# Mutating a minibinder against the cytochrome subunit of sulfide dehydrogenase

The target was the cytochrome subunit of a bacterial sulfide dehydrogenase, or possibly one domain of it.

Target sequence: MTGRVLLAAAAALAAAARPAPAADISYGEYLANECVACHPPDVTDGVIPPLWLLPRDYFVQALREYREGTRDNPVMRSVARSLGEEEIQALADYFEYLGEQKRKGGS

Starting binder sequence: QPPDPETRKLVDEAKELVKKLAKEGKSIEEIAERLREKFPNYKTIRVMEVRLGDGVYILVDMVDENGNDITINLKIKEPPQ

Predicted starting complex, target first:
């Protein structure tokens, strides 16, 4: 790691320009171990969906709503309150990756 | 165990409406509008179509005025043979 962060003097937000590991699915995969206890691995006739089925933007928004309390599910609110924005994005990246694999794998 | 009887009835009604409209070829936007008309106490209703290798699905997400949410997923097309 270099001191290149100082080059963000233009406030052009070197943070926004850095090669973020936003697509690094290993962190999201690690976090997801806690989710699969309730979220099934495949589509069921139940009301709890597999997380890879959810579009990414919907996934992120739903977790934010649980964290804020505008969705009132106590279990999911407790889970979401333990997650920061970085963790929400990491989970979203991981499940989006899984969903993309499901779309490609017509096996 | 299973959701209470009132929730199950609502889920069944929503599933039947979505299934009917999807069979009629209605858009996800039109399906959402019809769900809003049928379930006016749900302040947020989202309908999403997801295409997978094993079929096409409709997702419905409904949140009522108290924040209680219901998510429904229905397979509406089988994969090609």
């Amino acid at each position: 790691m270099t001191g290149r962060v100082l080059l963000a003097a233009a406030a052009a937000l070197a943070a926004a320009a850095r090669p973020a590991p936003a697509a690094d699915i290993s962190y999201g995969e690690y976090l997801a171990n806690e989710c699969v206890a309730c979220h099934p691995p495949d589509v069921t006739d139940g009301v709890i969906p597999p997380l890879w089925l959810l579009p990414r933007d919907y996934f992120v928004q739903a977790l934010r709503e649980y964290r804020e309390g505008t969705r009132d599910n106590p279990v999911m609110r407790s889970v979401a309150r333990s997650l920061g924005e970085e963790e929400i994005q990491a989970l979203a990246d991981y499940f989006e990756y899984l969903g993309e694999q499901k779309r490609k794998g017509g096996s | 165990q299973p959701p209470d009887p009132e929730t199950r009835k609502l889920v069944d009604e929503a599933k039947e409406l979505v299934k009917k409209l999807a069979k009629e070829g209605k858009s996800i936007e039109e399906i959402a509008e019809r769900l809003r008309e049928k379930f006016p106490n749900y302040k947020t209703i989202r309908v999403m179509e997801v295409r997978l290798g094993d079929g096409v699905y409709i997702l419905v997400d409904m949140v009522d005025e108290n924040g209680n949410d219901i998510t429904i997923n229905l397979k509406i097309k089988e994969p090609p043979q």

All structures and outcomes below are computed predictions, and none was measured at the bench.

1. In the p.Asn68Arg, p.Asn73Val variant, predicted recognition of the target was better than in the starting binder. Both sites lay in the binder's third strand. Asn73 had hydrogen-bonded to the backbone of target Thr44 and rested against target Leu53. Valine gave up the bond but touched target Val43 as well as Leu53, plausibly a better match for these apolar neighbors. Position 68 only grazed target Asp72 before and after, while binder Arg46 lost its salt bridge to target Glu65. This design became the template.

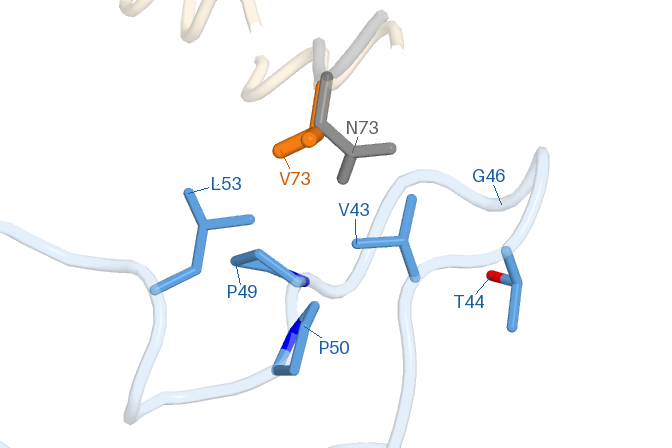
The p.Asn73Val site near target Val43, Thr44 and Leu53, with the old side chain gray, the new one orange and target residues blue. Each close-up shows one of several predicted models, with close polar atoms joined by dashes; the discussion ignores those that don't recur across predictions.

2. The p.Val50Ile, p.Asp69Ile variant was built from that template and was predicted to be the weaker binder. No reliable bound arrangement emerged. In the template, first-strand Val50 lay against target Leu53, while third-strand Asp69 hydrogen-bonded to target Tyr66 and formed a salt bridge with target Arg71. Isoleucine can make neither polar interaction, so position 69 was the likelier culprit.

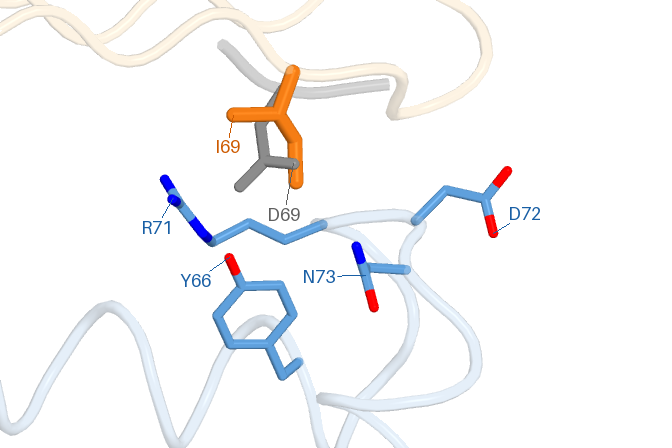
The p.Asp69Ile site with target Tyr66 and Arg71.

3. With p.Arg68Glu and p.Asp69Glu, the binder was expected to bind worse. Again the complex could not be modelled with confidence. Glutamate preserved the charge at 69 but lengthened the side chain that met target Tyr66 and Arg71, and Glu68 put an acid where arginine had skirted target Asp72. Either altered reach or repulsion might have mattered.

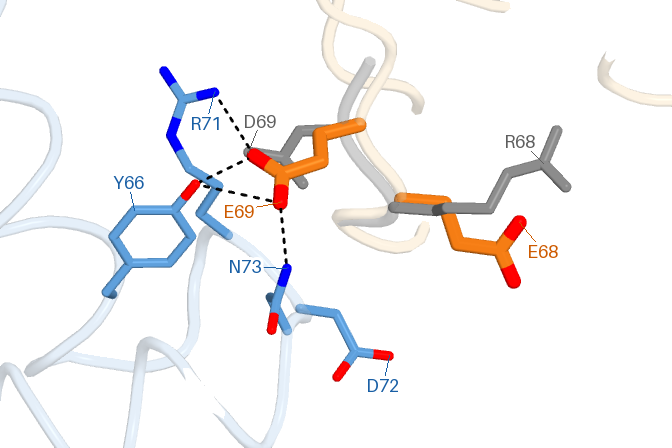
The p.Asp69Glu and p.Arg68Glu sites with target Tyr66, Arg71 and Asp72.

4. Taking on p.Met48Phe and p.Val63Ala brought a predicted loss of binding. In the first strand, Phe48 covered target Pro55 and Tyr58 just as methionine had. In the second, Ala63 lost valine's faint contact with target Thr70 and Arg71. Binder Arg46 regained its bridge to target Glu65 but also approached the like-charged target Arg71. These shifts offered no clear explanation.

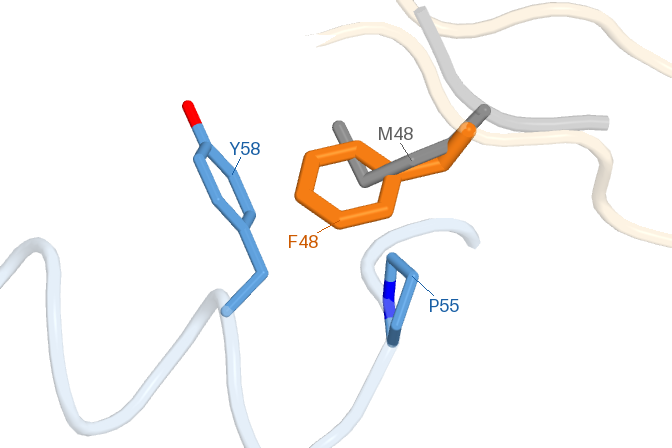
The p.Met48Phe site with target Pro55 and Tyr58.

5. Predicted binding after p.Pro3Leu and p.Thr71Ile was stronger. Pro3, in the binder's N-terminal loop, had no consistent partner, whereas leucine reached target Val47. In the third strand, Ile71 kept threonine's contact with target Pro49 while replacing a hydroxyl with hydrocarbon. Both mutations presumably suited this apolar target loop, and they were carried forward together in the new template.

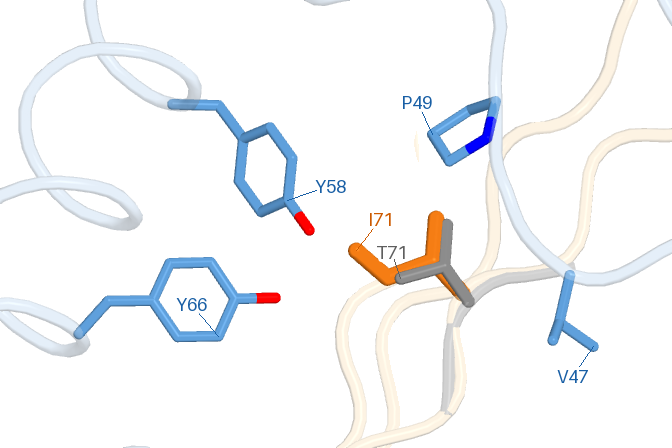
The p.Thr71Ile site with target Val47 and Pro49.

6. In the p.Arg46Ala, p.Asp54Lys, p.Tyr57Ile variant, predicted recognition was much poorer. Ala46 lost the first-strand arginine's packing against target Tyr58, and loop residue 54 lost a marginal touch on target Gly106. Second-strand Ile57 kept target Leu53 but traded Val43 for Thr44. Binder Val73 also left target Val43 for nearby residues, Leu3 left target Val47, and Lys15 lost its hydrogen bond to the backbone of target Asp45. Removing the tyrosine ring may have unsettled this whole edge.

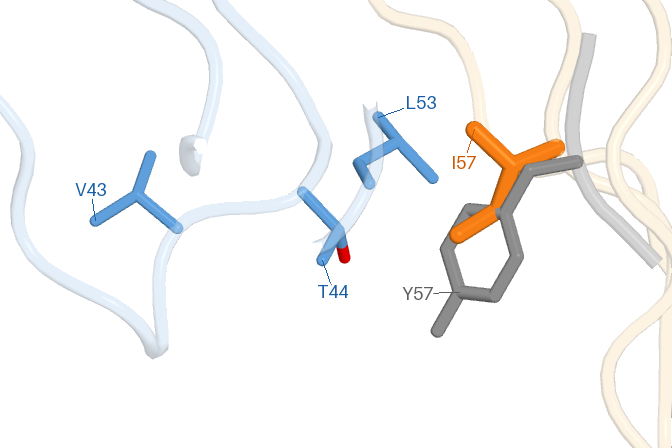
The p.Tyr57Ile site with target Val43, Thr44 and Leu53.

7. The p.Tyr57Arg, p.Asp69Gln variant was, by prediction, a far weaker binder than the template. Arg57 retained target Leu53 but not Val43, and binder Val73 and Lys15 suffered the same losses as in design 6. Gln69 still hydrogen-bonded to target Tyr66, but a neutral amide could not form the salt bridge with target Arg71. Two separate regions had lost contacts, so neither mutation could be singled out.

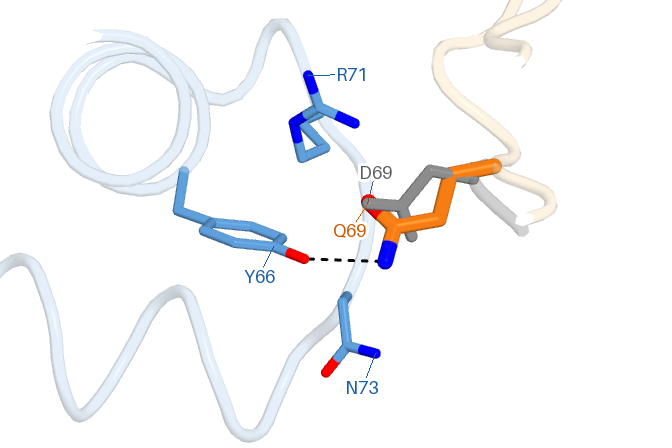
The p.Asp69Gln site with target Tyr66 and Arg71.

8. With p.Arg51Lys and p.Asp69Glu, the binder was expected to bind worse. First-strand residue 51 stayed marginal to target Arg103. Glu69 kept its interactions with target Tyr66 and Arg71 and added a hydrogen bond to target Asn73, but binder Ile71 came away from target Pro49. The longer acid may have displaced the strand, suggesting that charge alone was insufficient here.

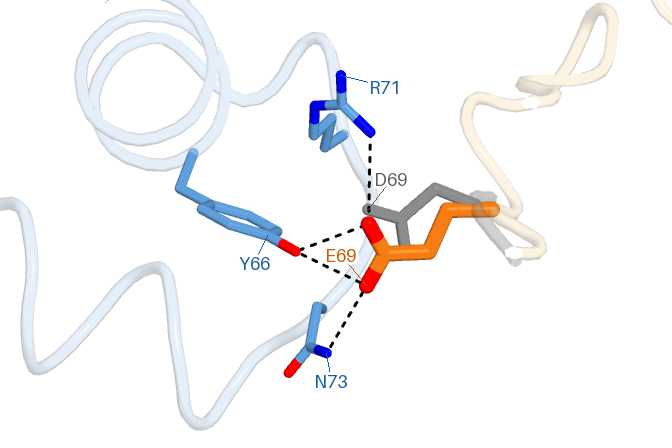
The p.Asp69Glu site with target Tyr66, Arg71 and Asn73.

9. Introducing p.Arg51Val, p.Asp61Glu and p.Ile70Val led to a large predicted loss of binding. Second-strand Asp61 had both hydrogen-bonded to target Tyr58 and paired with target Arg71. Glutamate kept the salt bridge, lost the hydrogen bond and approached the like-charged target Glu65, which probably outweighed small packing gains. Val51 still only brushed target Arg103, and third-strand Val70 lost a slight contact with target Val47.

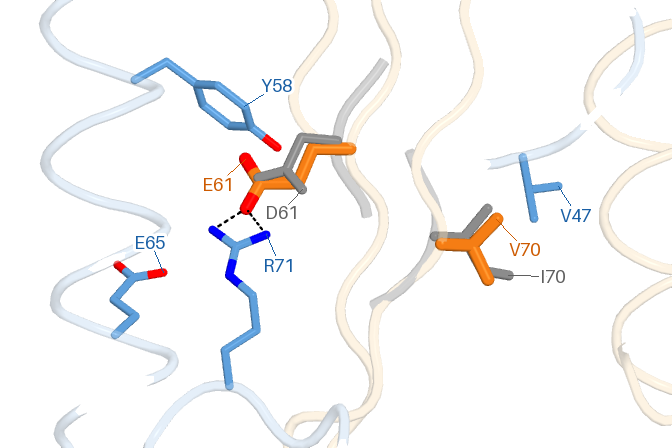
The p.Asp61Glu and p.Ile70Val sites with target Val47, Tyr58, Glu65 and Arg71.

10. Modelled binding after p.Val63Asn and p.Ile71Tyr was much weaker. Asn63 remained peripheral, near target Arg71 and Asp72. Tyr71 spread beyond target Pro49 to Val47 and Tyr58, hydrogen-bonding to target Tyr58 and Arg71. However, binder Tyr57 lost target Val43 and Leu53, and Lys15 lost its backbone hydrogen bond to target Asp45. The bulky ring may have won its local contacts at the expense of the wider fit.

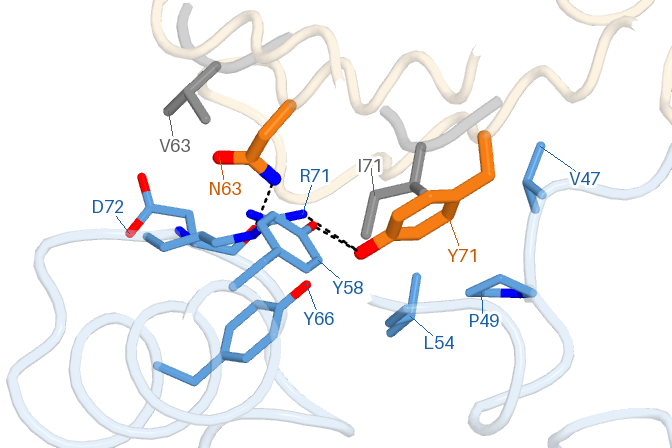
The p.Ile71Tyr and p.Val63Asn sites with target Val47, Pro49, Tyr58 and Arg71.

11. In the p.Gly53Gln, p.Asp61Glu variant, predicted recognition was much poorer. Loop residue 53 exchanged a backbone hydrogen bond with target Lys102 for bonding and packing at target Gly105. Glu61 again kept the bridge to target Arg71 but lost the hydrogen bond to target Tyr58. Binder Met48 and Leu59 also left that ring, although Ile71 reached it, and Tyr57 left target Leu53. The recurrence suggested that aspartate's shorter reach mattered at 61.

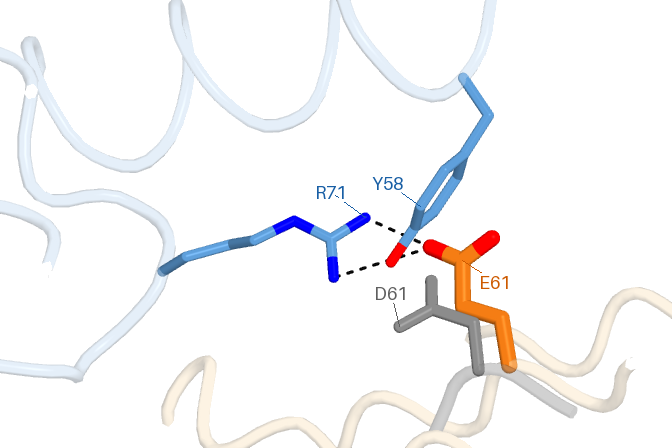
The p.Asp61Glu site with target Tyr58 and Arg71.

12. The p.Leu52Glu, p.Gly53Thr variant was computed to be a stronger binder than the template. At the end of the first strand, Glu52 preserved leucine's packing on target Trp52 and Leu53 and added a salt bridge to target Arg103. Glutamate's methylenes can serve an apolar surface while its tip pairs with a charge. Thr53 also leaned on Arg103, giving up glycine's backbone bond to target Lys102. Engaging this arginine apparently outweighed binder Val73's loss of target Leu53, and the design became the template.

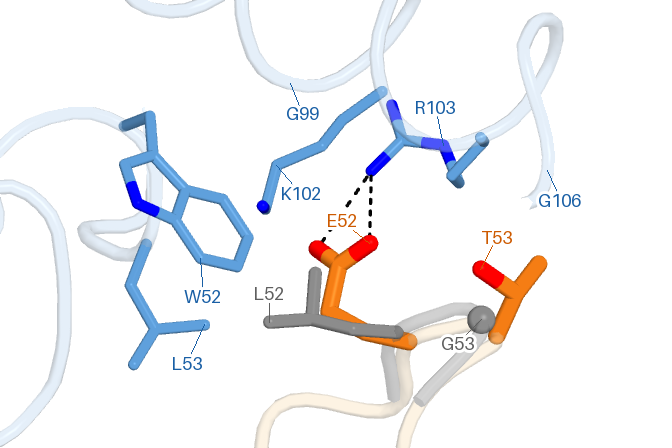
The p.Leu52Glu and p.Gly53Thr sites with target Trp52, Leu53, Lys102 and Arg103.

13. With p.Val63Thr and p.Ile71Met, the binder was expected to bind far worse. Thr63 was as peripheral as valine. Met71 reached past target Pro49 to Tyr58, while binder Leu59 shifted from that ring to target Leu53. Binder Val73 traded target Val43 for a backbone bond with Gly46, and Lys15 lost its hydrogen bond to target Asp45. As in design 10, a longer residue at 71 seemed to disturb the fit, though both designs also replaced Val63.

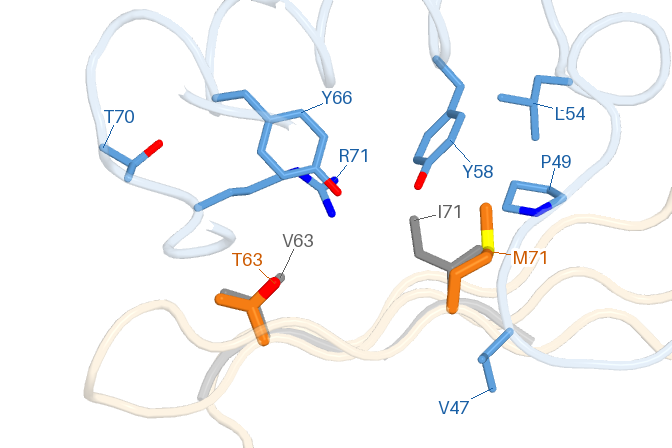
The p.Ile71Met and p.Val63Thr sites with target Pro49, Tyr58, Thr70 and Arg71.

14. Adopting p.Asp61Glu and p.Val73Pro caused a large predicted loss of binding. No dependable complex was obtained. The template had used Asp61 to hold target Tyr58 and Arg71, and Val73 to cover target Val43. Besides the recurring concern about glutamate's length, proline lacks a backbone NH and may have distorted the third strand.

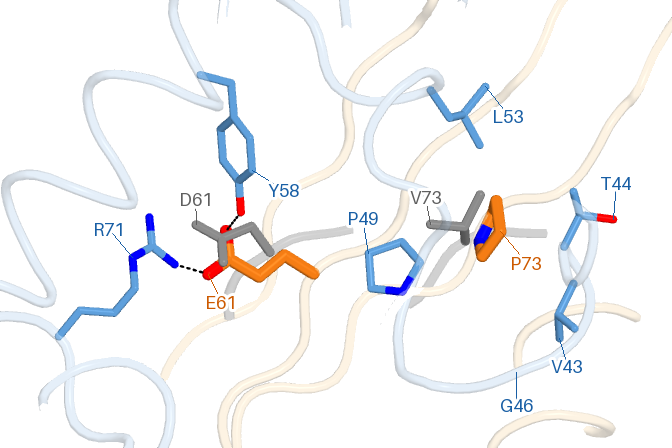
The p.Val73Pro and p.Asp61Glu sites with target Val43, Tyr58 and Arg71.

15. Predicted binding after p.Met48Tyr, p.Val50Ile and p.Gly67Asn was stronger. Tyr48 stayed against target Tyr58, and Ile50 against target Leu53 and Pro55. In the third strand, Asn67 kept glycine's backbone hydrogen bond with target Asp72 and added packing on target Thr70. Fuller coverage may have helped, but the credit could not be divided. Ile50's presence here also strengthened the case against Ile69 in design 2. All three mutations entered the template.

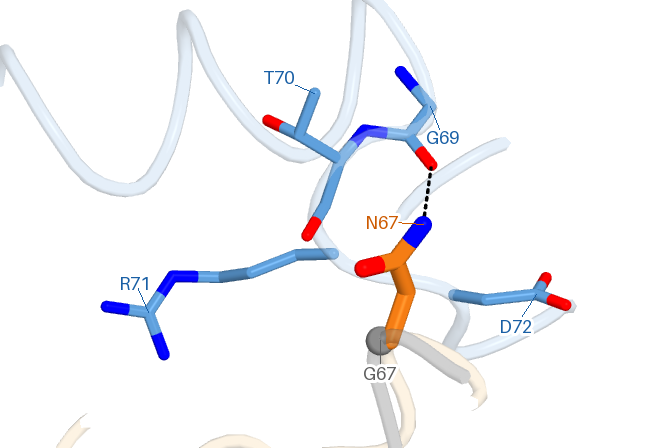
The p.Gly67Asn site with target Thr70 and Asp72.

16. In the p.Asn67Gly, p.Val73Phe variant, predicted recognition was about the same. Gly67 kept the backbone bond to target Asp72 but lost target Thr70. Phe73 extended from target Val43 along much of that loop to Pro50 and Leu53, and it and binder Lys75 formed backbone bonds with target Gly46 and Thr44, respectively. Meanwhile, binder Tyr57 left target Val43, Glu52 left target Leu53, and Lys15 lost its hydrogen bond to target Asp45. Gains and losses perhaps cancelled, and the template was retained.

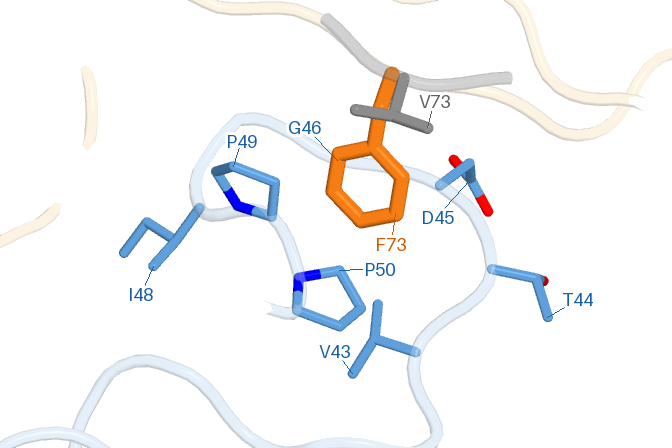
The p.Val73Phe site with target Val43, Thr44, Gly46, Pro49 and Pro50.

17. The p.Asp69Leu, p.Leu74Pro variant was predicted to be a much weaker binder than the template. Its placement on the target was uncertain. Leucine at 69 could not reproduce aspartate's polar interactions with target Tyr66 and Arg71. Leu74 had hardly reached target Val43, so any harm from proline more likely came through the third strand's backbone.

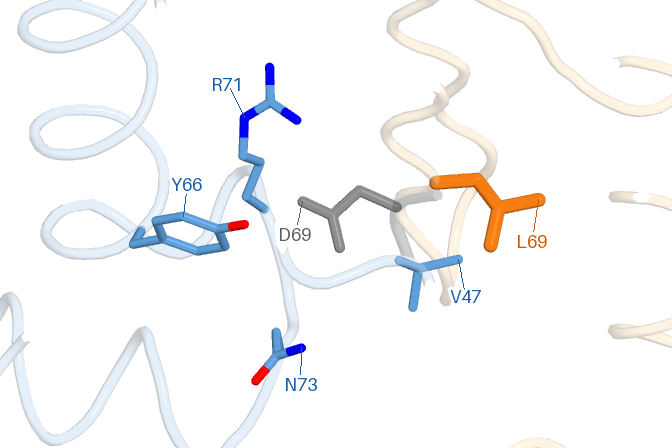
The p.Asp69Leu site, overlaid on the template's pose, with target Tyr66 and Arg71.

18. With p.Leu3Asp and p.Lys15Ile, the binder was expected to bind worse. Asp3 abandoned leucine's contact with target Val47. In the first helix, Lys15 had offered target Asp45 both a salt bridge and a hydrogen bond to its backbone, and isoleucine offered neither. Each mutation removed chemistry suited to its partner, so either could have contributed.

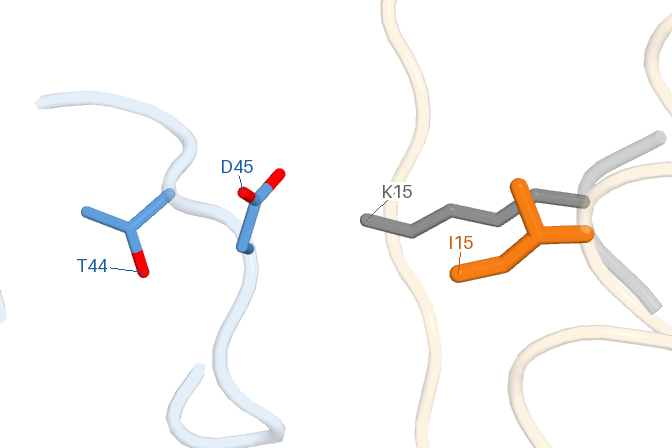
The p.Lys15Ile site with target Thr44 and Asp45.

19. Taking on p.Leu3Lys and p.Arg68Ser resulted in a predicted loss of binding. Lys3 made no lasting contact with the target, whereas Ser68, like arginine, just brushed target Asp72. With both charges at position 3 having lost target Val47, an apolar residue seemed preferable there, although removing Arg68's charge might also have counted.

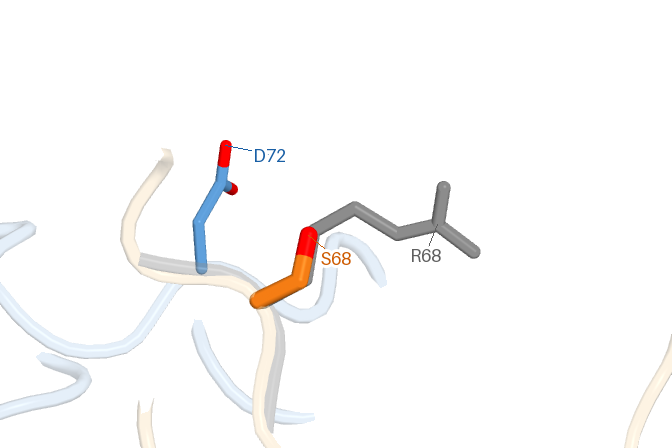
The p.Arg68Ser site with target Asp72.

The best binder overall was design 15, which combined the mutations of designs 1, 5, 12 and 15. It had a confidently modelled interface and was predicted to bind far better than the starting sequence.

Final binder sequence: QPLDPETRKLVDEAKELVKKLAKEGKSIEEIAERLREKFPNYKTIRVYEIRETDGVYILVDMVDENNRDIIIVLKIKEPPQ

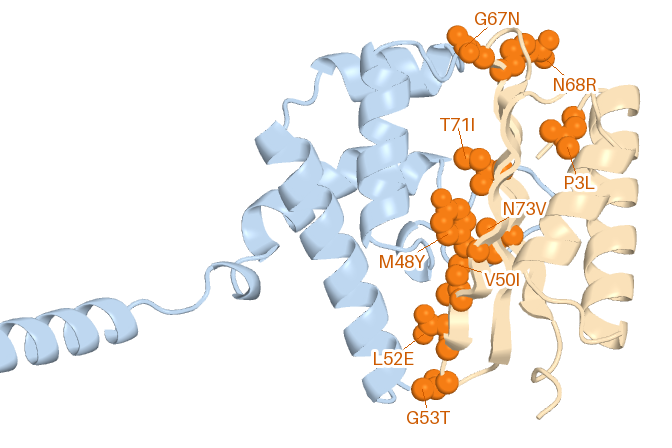
The final complex, with the target pale blue, the binder pale orange and side chains that differ from the start shown as orange spheres.

The predictions favored a binder with two short acids, Asp61 and Asp69, sharing target Arg71 and hydrogen-bonding to target Tyr58 and Tyr66, respectively. Every design replacing either fared worse, even with glutamate, although each also carried other mutations. Further charge pairs joined binder Glu52 to target Arg103, Lys15 to target Asp45, and Arg46 to target Glu65.

Around these, the models favored apolar or aromatic side chains: binder Leu3 on target Val47, Ile71 on target Pro49, Tyr57 and Val73 on target Val43, Ile50 on target Leu53 and Pro55, and Tyr48 and Leu59 on target Tyr58. At the margins, binder Thr53 and Asn67 added packing on target Arg103 and Thr70.

Again judging from combined mutations, the predictions argued against charge at binder position 3, longer side chains at 71, proline in the third strand, and replacing Tyr57 or Val63. They favored preserving the fit across the whole interface over gathering extra contacts at any one position.